Gluconokinase is a bacterial enzyme that uses ATP to phosphorylate gluconate. The site examined here combined a helical surface of mixed nonpolar and charged side chains with neighboring loops, and the binder was a nanobody. All structures and binding outcomes were computed, and none was measured. Residues are numbered sequentially along each chain, not by an antibody scheme.

Target sequence: MVVILMGVSGVGKTTIGHLLAQALGWRFLEGDDVHPPENIAKMHAGVPLTDADRAPWLDKLRALLSEAIARGENVVLACSALRASYRQVLSVDPVQVRWVYLKGPQTLIAQRLMGRQGHFMPPSLLDSQFNVLEEPAEALGVDVSQGPQAVVAEIRAGLGV

Starting nanobody: ELQLVESGGGLVQAGGSLTVSCAASGRTFSILNMGWSRQAPGKERELVAVISRDGSTFYADTVKGRFTISRDNAKNTLYLQMNSLKPEDTAMYYCAALRLGSDYIDYWGQGTQVTVSG

Co-folded model of the target and the binder:
């Protein structure tokens, strides 16, 4: 089984992903870790990625998820996947891939990002993420206003894991 | 916790060469995307080189052809070989783990000073 946590930067994907994977004894994958170095440099400069920039990244994630399913490995993936077309690329198996949408108000997420030491996320990048976000109708929606353990518990209950 | 410690900075004459290194501990180094940033006095921090976890590299135009980033996963060490140094390369050089996850960007280290004199 593959559980994909989606949502904007700062919503809690990495923190919740680690906690969920630890609670399940599953592998955790950080989607941003597989970007080519050109994309990493762009994001560090606050420059939004294009669809052409994302294509090789999505192809690599798709391959990693397909390999995990073929091995019978259980994975939690943190990936923004803000557009429906990106989610379609990653939905390699309609039974094995489960989507979770982590959501919260932009003001709460911005406040969380501003409070982090060493964090490099320009405010313009957060605005652009909300502007491109296509909210999934088919995903399990979970509000991140509640604490991390309550978020993990809701995900587990909603997915039956 | 990930810890990053830079070393190898110093004074070098223009046209010279220098290698700086970064020792990593506390996390699995081989899965990290790594980079070097620099900050000259009164200027913004500039990302000059990136090496992804698979070894692919990117260089800023200002250093392309002169600088080489490399990693040794067995030693948990990141390197920056700097050749044909110019006075404008004078800066504090920072090792960074470029973890651009949905919730944060990690970068660490106190930096190592490189001073290029004419």
């Amino acid at each position: 089984m593959v559980v994909i946590l989606m949502g904007v930067s700062g919503v809690g994907k990495t923190t919740i992903g680690h906690l969920l994977a630890q609670a399940l004894g599953w592998r955790f994958l950080e989607g941003d870790d597989v970007h080519p170095p050109e994309n990493i440099a762009k994001m560090h400069a606050g420059v939004p990625l294009t669809d052409a920039d994302r294509a090789p990244w999505l192809d690599k994630l798709r391959a990693l998820l397909s390999e995990a399913i073929a091995r019978g490995e259980n994975v939690v993936l943190a990936c923004s996947a803000l557009r429906a077309s990106y989610r379609q690329v990653l939905s390699v198996d309609p039974v094995q891939v489960r989507w979770v949408y982590l959501k919260g108000p932009q003001t709460l997420i911005a406040q969380r990002l501003m409070g982090r030491q060493g964090h490099f996320m320009p405010p313009s990048l957060l605005d652009s993420q909300f502007n491109v976000l296509e909210e999934p109708a088919e995903a399990l929606g979970v509000d991140v206003s509640q604490g991390p353990q309550a978020v993990v518990a809701e995900i587990r209950a909603g997915l039956g894991v | 916790e990930l810890q990053l410690v830079e070393s190898g900075g110093g004074l070098v004459q223009a046209g010279g060469s220098l290698t700086v290194s970064c020792a990593a501990s506390g996390r699995t180094f081989s899965i990290l995307n790594m980079g070097w940033s620099r900050q000259a006095p009164g200027k913004e921090r500039e990302l000059v080189a990136v090496i992804s976890r698979d070894g692919s590299t990117f260089y800023a135009d200002t250093v392309k052809g002169r600088f080489t980033i490399s990693r040794d996963n067995a030693k948990n060490t990141l390197y920056l070989q700097m050749n044909s140094l110019k006075p404008e390369d004078t800066a504090m050089y920072y090792c960074a783990a470029l973890r651009l996850g949905s919730d944060y960007i990690d970068y660490w280290g106190q930096g190592t000073q490189v001073t290029v004199s004419g």

In the starting model, the nanobody's Leu47, Val50, Phe58, Leu98 and Leu100 covered a helical patch formed by target Pro37, Glu38, Ile40, Ala41, Met43 and His44. Binder Asn33 and Asp103 hydrogen-bonded to the target backbone, and binder Asp54 formed a salt bridge with target Lys60. Each variant was made from the best design so far, the parent sequence, and compared with it.

The first variant, with Asn33Leu, Leu100Ile and Tyr107Trp, was predicted to bind far more weakly. Binder Asn33 had hydrogen-bonded to the backbone of target Asp33, binder Leu100 had rested on target Ile40 and Met43, and binder Tyr107 had no consistent partner. A leucine side chain cannot form that hydrogen bond, a plausible cost, but the variant could not be placed reliably on the target.

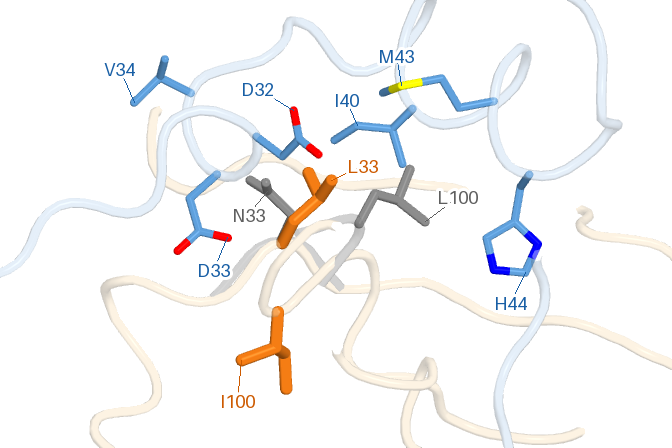
Leu100Ile and Asn33Leu overlaid on the parent pose near target Asp33, Ile40 and Met43, with old side chains gray, new ones orange and target residues blue. Only one of the repeated predictions is pictured each time, with dashes for its possible hydrogen bonds; the text follows the consensus of the predictions, so the two can differ.

Ser52Met, Arg53Lys and Leu98Ser together were computed to be strongly unfavorable, and no dependable pose emerged. Serine probably could not replace the nonpolar surface that binder Leu98 had laid against target Ile40 and His44. The other edits, near target Asp33, His35 and Pro37, may also have contributed.

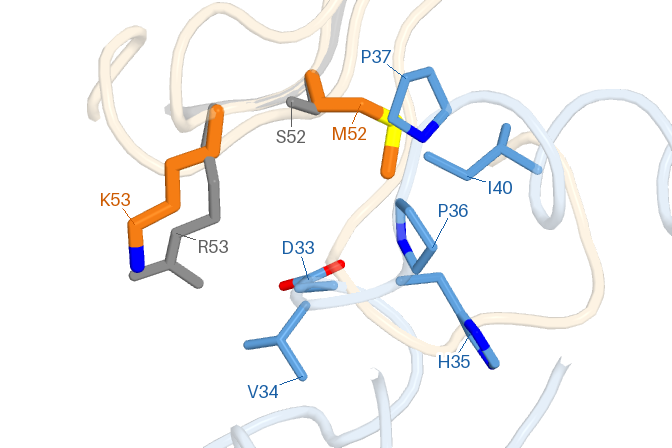
Arg53Lys and Ser52Met on the parent pose, beside target Asp33, His35 and Pro37.

Arg53Tyr alone was predicted to be tolerated, with essentially no change. Arginine had lain against target Asp33, whereas the aromatic ring also reached target Val34 and Lys60. Binder Gly101 gained a backbone hydrogen bond to target Asp32, but binder Asp54 lost its salt bridge, so gains and losses may have canceled. The edit was not kept.

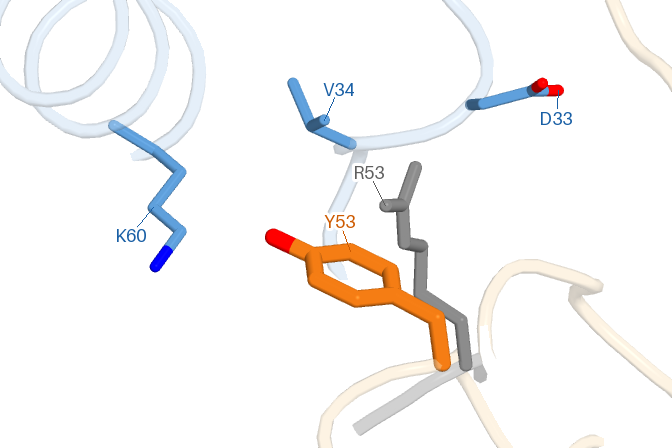
Arg53Tyr with target Asp33, Val34 and Lys60.

A variant carrying Asn33Lys, Ser102Glu and Ile105Phe was expected to be a much weaker binder. It gave up the hydrogen-bonding asparagine and enlarged residues that had only grazed the target, near its Gly10 and His119. With the pose uncertain, the effects of charge and bulk could not be separated.

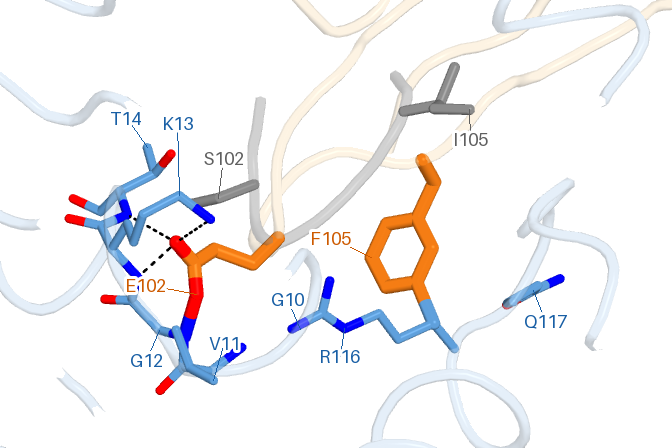
Ser102Glu and Ile105Phe with target Gly10, Lys13, Thr14 and Arg116.

The combination of Ser52Asp, Gly101Tyr and Ile105Val was predicted to be severely damaging. All the original residues had made only glancing contacts, yet the variant had no reliable pose. Binder Gly101 lay by target Thr14, Glu30 and Asp32, where a tyrosine might have crowded the interface or restricted the CDR3 loop.

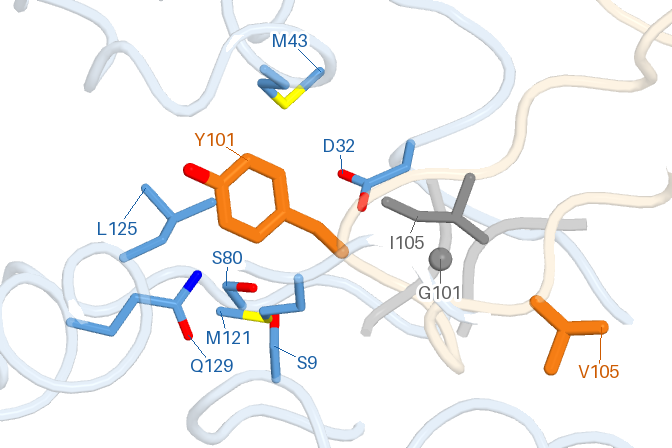
Gly101Tyr and Ile105Val on the parent pose, with target Ser9, Asp32 and Met121.

With Arg53Tyr, Ser56Leu and Asp103Tyr, the nanobody was predicted to bind more tightly. In its CDR2, Tyr53 met target Val34, and Leu56 kept serine's contact with target Pro37, presumably offering the proline ring a better nonpolar partner. In its CDR3, Tyr103 had no steady partner, having lost aspartate's hydrogen bonds to the backbone of target Thr14 and Thr15, but neighboring Tyr104 gained contact with target Phe120. No single edit could be credited, and all three entered the parent sequence.

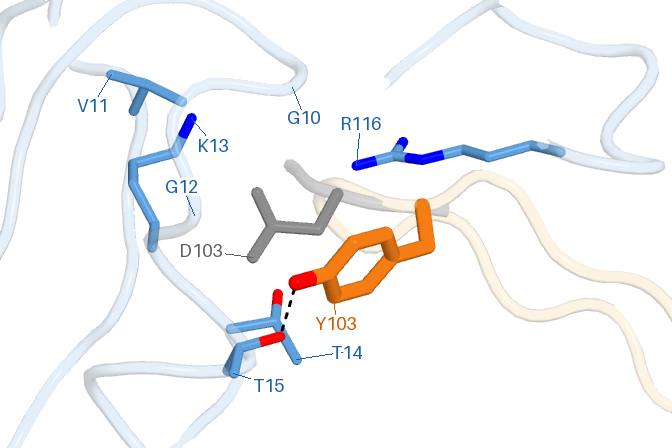
Asp103Tyr with target Thr14, Thr15 and Arg116.

Against this new parent, Leu56Gly, Phe58Glu and Leu100Phe were computed to be highly unfavorable, leaving no credible pose. Binder Leu56 and Phe58 had both covered target Pro37, and the new glutamate may have been repelled by target Glu38. Phenylalanine may also have fitted poorly where binder Leu100 had met target Asp32 and Ile40.

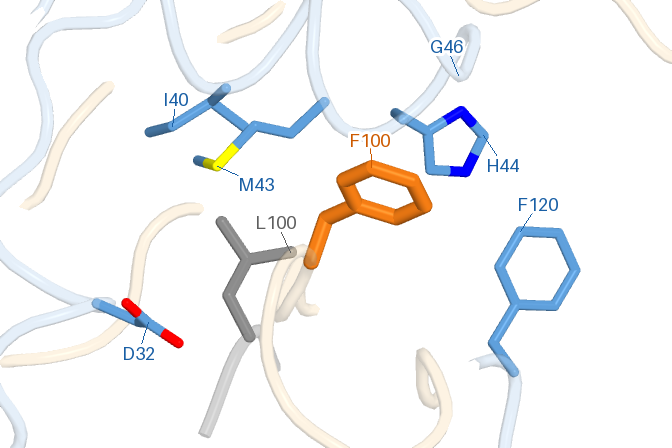
Leu100Phe with target Asp32, Ile40 and Met43.

Phe58Glu, joined by Tyr104Arg and Asp106Leu, gave a variant predicted to bind far more weakly. Binder Tyr104 had lain against target Phe120 and Met121, and binder Asp106 against the same phenylalanine. Replacing aromatic rings with charges at largely nonpolar contacts was a likely liability, although the geometry was unresolved.

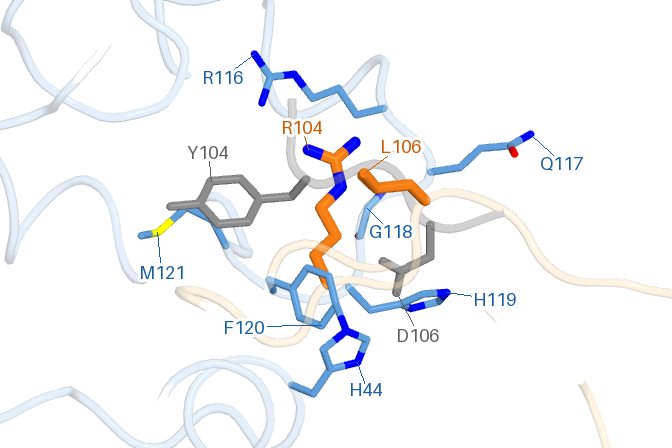
Tyr104Arg and Asp106Leu on the parent pose, near target His44, Phe120 and Met121.

Val50Phe by itself was predicted to be very damaging. The compact valine had fitted against target Pro37 and Ile40, and the variant found no convincing placement. Because both side chains are hydrophobic, the result suggested a limit on size or shape.

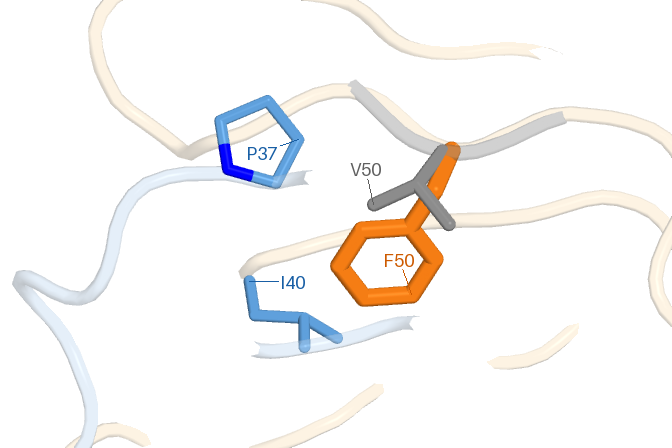
Val50Phe on the parent pose, with target Pro37 and Ile40.

The Ile105Lys variant was expected to be a stronger binder. Isoleucine had only brushed target Gly118, and lysine made no lasting contact, but the pose shifted. Binder Arg99 gained a salt bridge with target Asp33, binder Tyr103 reached target His18, and binder Tyr104 left target Phe120 and Met121 for target Thr14. The benefit appeared indirect, perhaps because a charged side chain suited to solvent favored another arrangement of CDR3. This variant became the parent sequence.

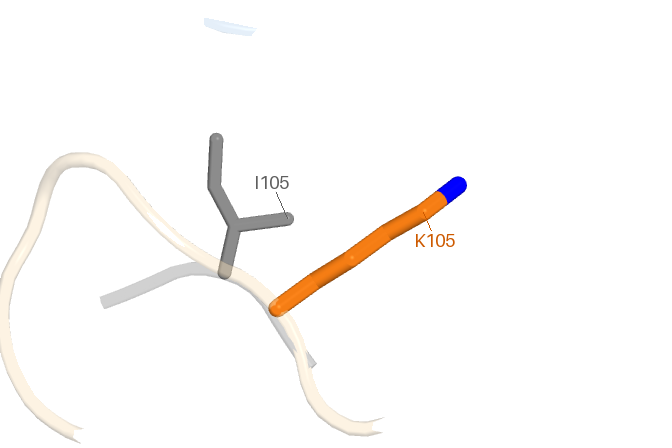
Ile105Lys, with no target residue near enough to be drawn.

Phe58Ile was computed to be unfavorable. Isoleucine still touched target Pro37 and Glu38 but no longer reached target Ala41, suggesting that the breadth of the ring mattered. Binder Tyr103 also lost target His18, and new hydrogen bonds from binder Ser102 to target Ser9 and Gly10 evidently did not compensate.

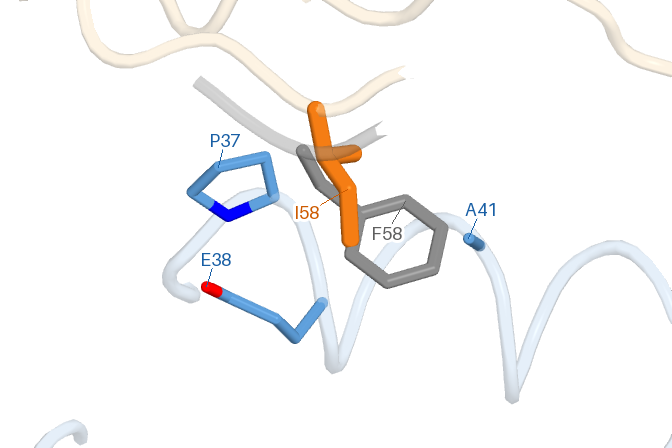
Phe58Ile with target Pro37, Glu38 and Ala41.

Much weaker binding was predicted for Leu56Trp, Arg99His and Ser102Tyr together. Histidine, shorter and mostly neutral, was unlikely to sustain the salt bridge with target Asp33. Large rings also replaced the leucine on target Pro37 and a serine that had hydrogen-bonded to target Arg116. No trustworthy pose distinguished these possible costs.

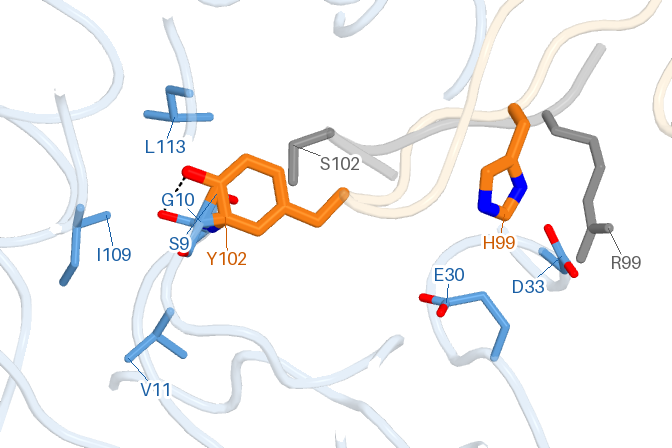
Ser102Tyr and Arg99His with target Ser9, Glu30 and Asp33.

Arg99Tyr, Tyr103Val and Asp106Trp were jointly predicted to be severely damaging, and the pose was indeterminate. The replaced side chains had supplied, respectively, the salt bridge to target Asp33, packing against target Thr14, Thr15 and His18, and a hydrogen bond to target His44. Losing any of these could have mattered.

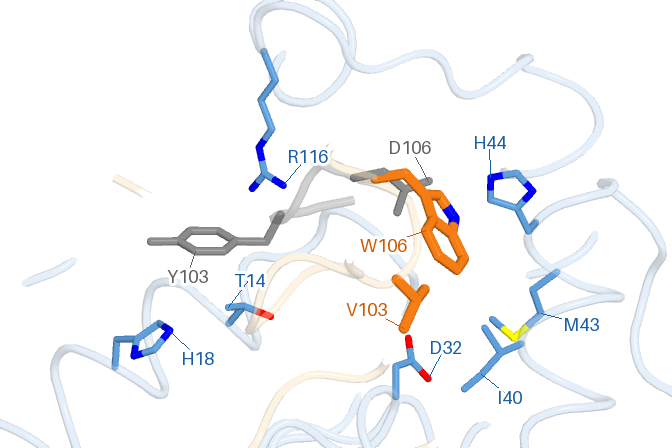
Tyr103Val and Asp106Trp on the parent pose, with target Thr14, His18 and His44.

The Leu100Lys variant was predicted to bind more weakly. Leucine had nestled among target Asp32, Ile40 and Met43, whereas lysine touched only target His44 and formed no salt bridge with the nearby aspartate. Nonpolar coverage appeared more useful here than positive charge.

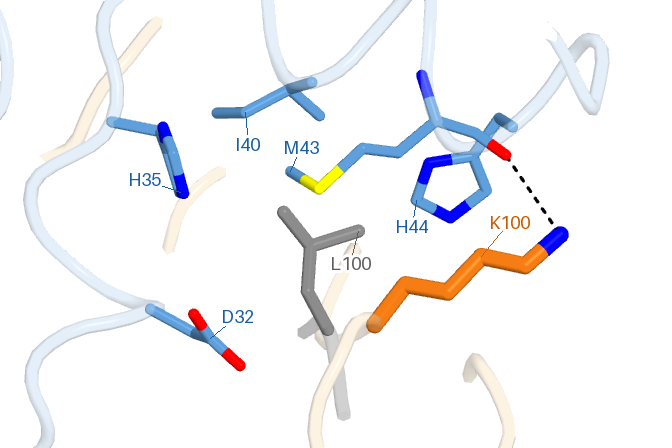
Leu100Lys with target Asp32, Ile40, Met43 and His44.

Combining Tyr53Pro, Arg99Met and Tyr104Arg was computed to be strongly unfavorable. Binder Arg104 formed salt bridges with target Glu30 and Asp33, but the new proline and methionine lost their predecessors' contacts with target Val34 and Asp33. As the pose shifted, binder Ser102 lost a hydrogen bond to target Arg116, and binder Tyr103 moved from target Thr14 and Thr15 to target Gly10, Leu113 and Arg116. The new charge pairs apparently could not offset the wider disruption.

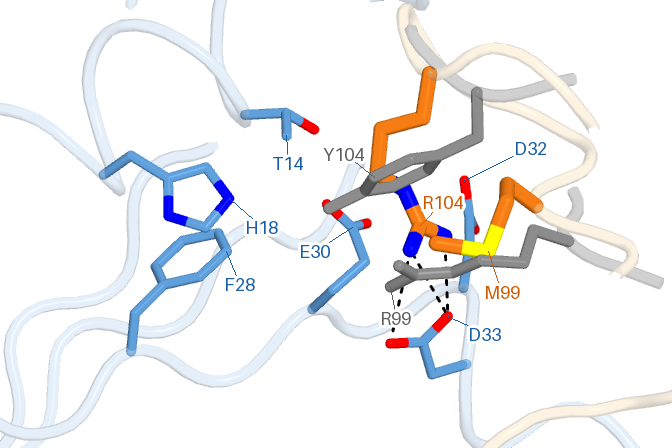
Tyr104Arg and Arg99Met with target Thr14, Glu30 and Asp33.

Val50Asp was expected to give a far weaker binder. No reliable complex emerged, probably because a carboxylate against target Pro37 and Ile40 would have shed water without gaining a polar partner.

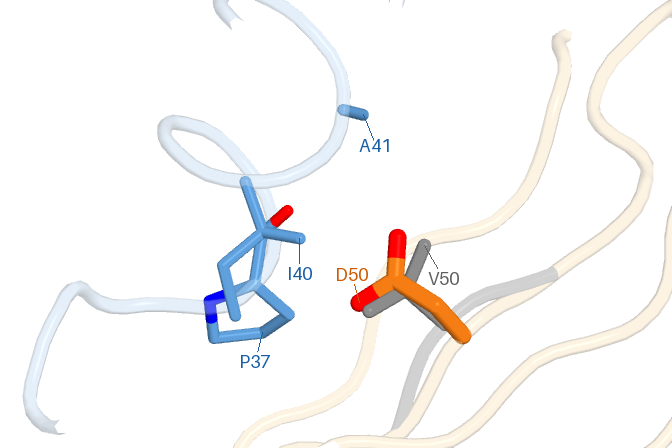
Val50Asp on the parent pose, with target Pro37, Ile40 and Ala41.

A variant with Val50Met, Phe58Tyr and Ser102Phe was predicted to bind much more weakly. Every edit added bulk, either over the helix bearing target Pro37 or beside target Arg116 and His119, where the serine hydroxyl was also removed. Crowding was plausible, but the pose was too uncertain to confirm it.

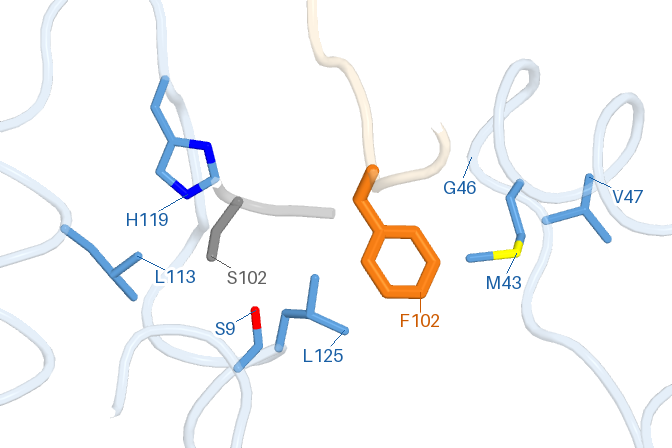
Ser102Phe on the parent pose, with target Ser9, Leu113 and His119.

The best design carried Arg53Tyr, Ser56Leu, Asp103Tyr and Ile105Lys. It was predicted to bind far more tightly than the starting nanobody, with moderate confidence in the modelled interface.

Final nanobody: ELQLVESGGGLVQAGGSLTVSCAASGRTFSILNMGWSRQAPGKERELVAVISYDGLTFYADTVKGRFTISRDNAKNTLYLQMNSLKPEDTAMYYCAALRLGSYYKDYWGQGTQVTVSG

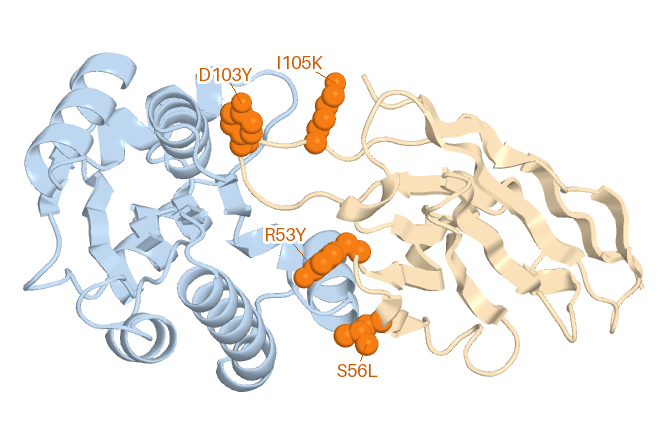
The final complex, with the target pale blue, the binder pale orange and side chains that differ from the start as orange spheres.

Overall, the predictions favored a closely fitted nonpolar surface over the target helix from Pro37 to His44, supplied by binder Leu47, Val50, Leu56, Phe58, Leu98 and Leu100. Single edits to the binder gave the clearest preferences: compact valine over phenylalanine or aspartate at 50, an aromatic ring over isoleucine at 58, and leucine over lysine at 100. At 105, lysine was favored even without a target partner.

Around this core, the favored model paired binder Asp54 and Arg99 with opposite charges on target Lys60 and Asp33, and hydrogen-bonded binder Asn33, Ser102 and Asp106 to target Asp33, Arg116 and His44, respectively. Binder Tyr103 and Tyr104 covered target Thr14 and His18. These positions were never edited alone, so their individual needs remained less certain. The predictions argued against adding bulk or charge to the nonpolar core and, more tentatively, against enlarging binder Gly101 and Ser102 or giving up the surrounding polar contacts.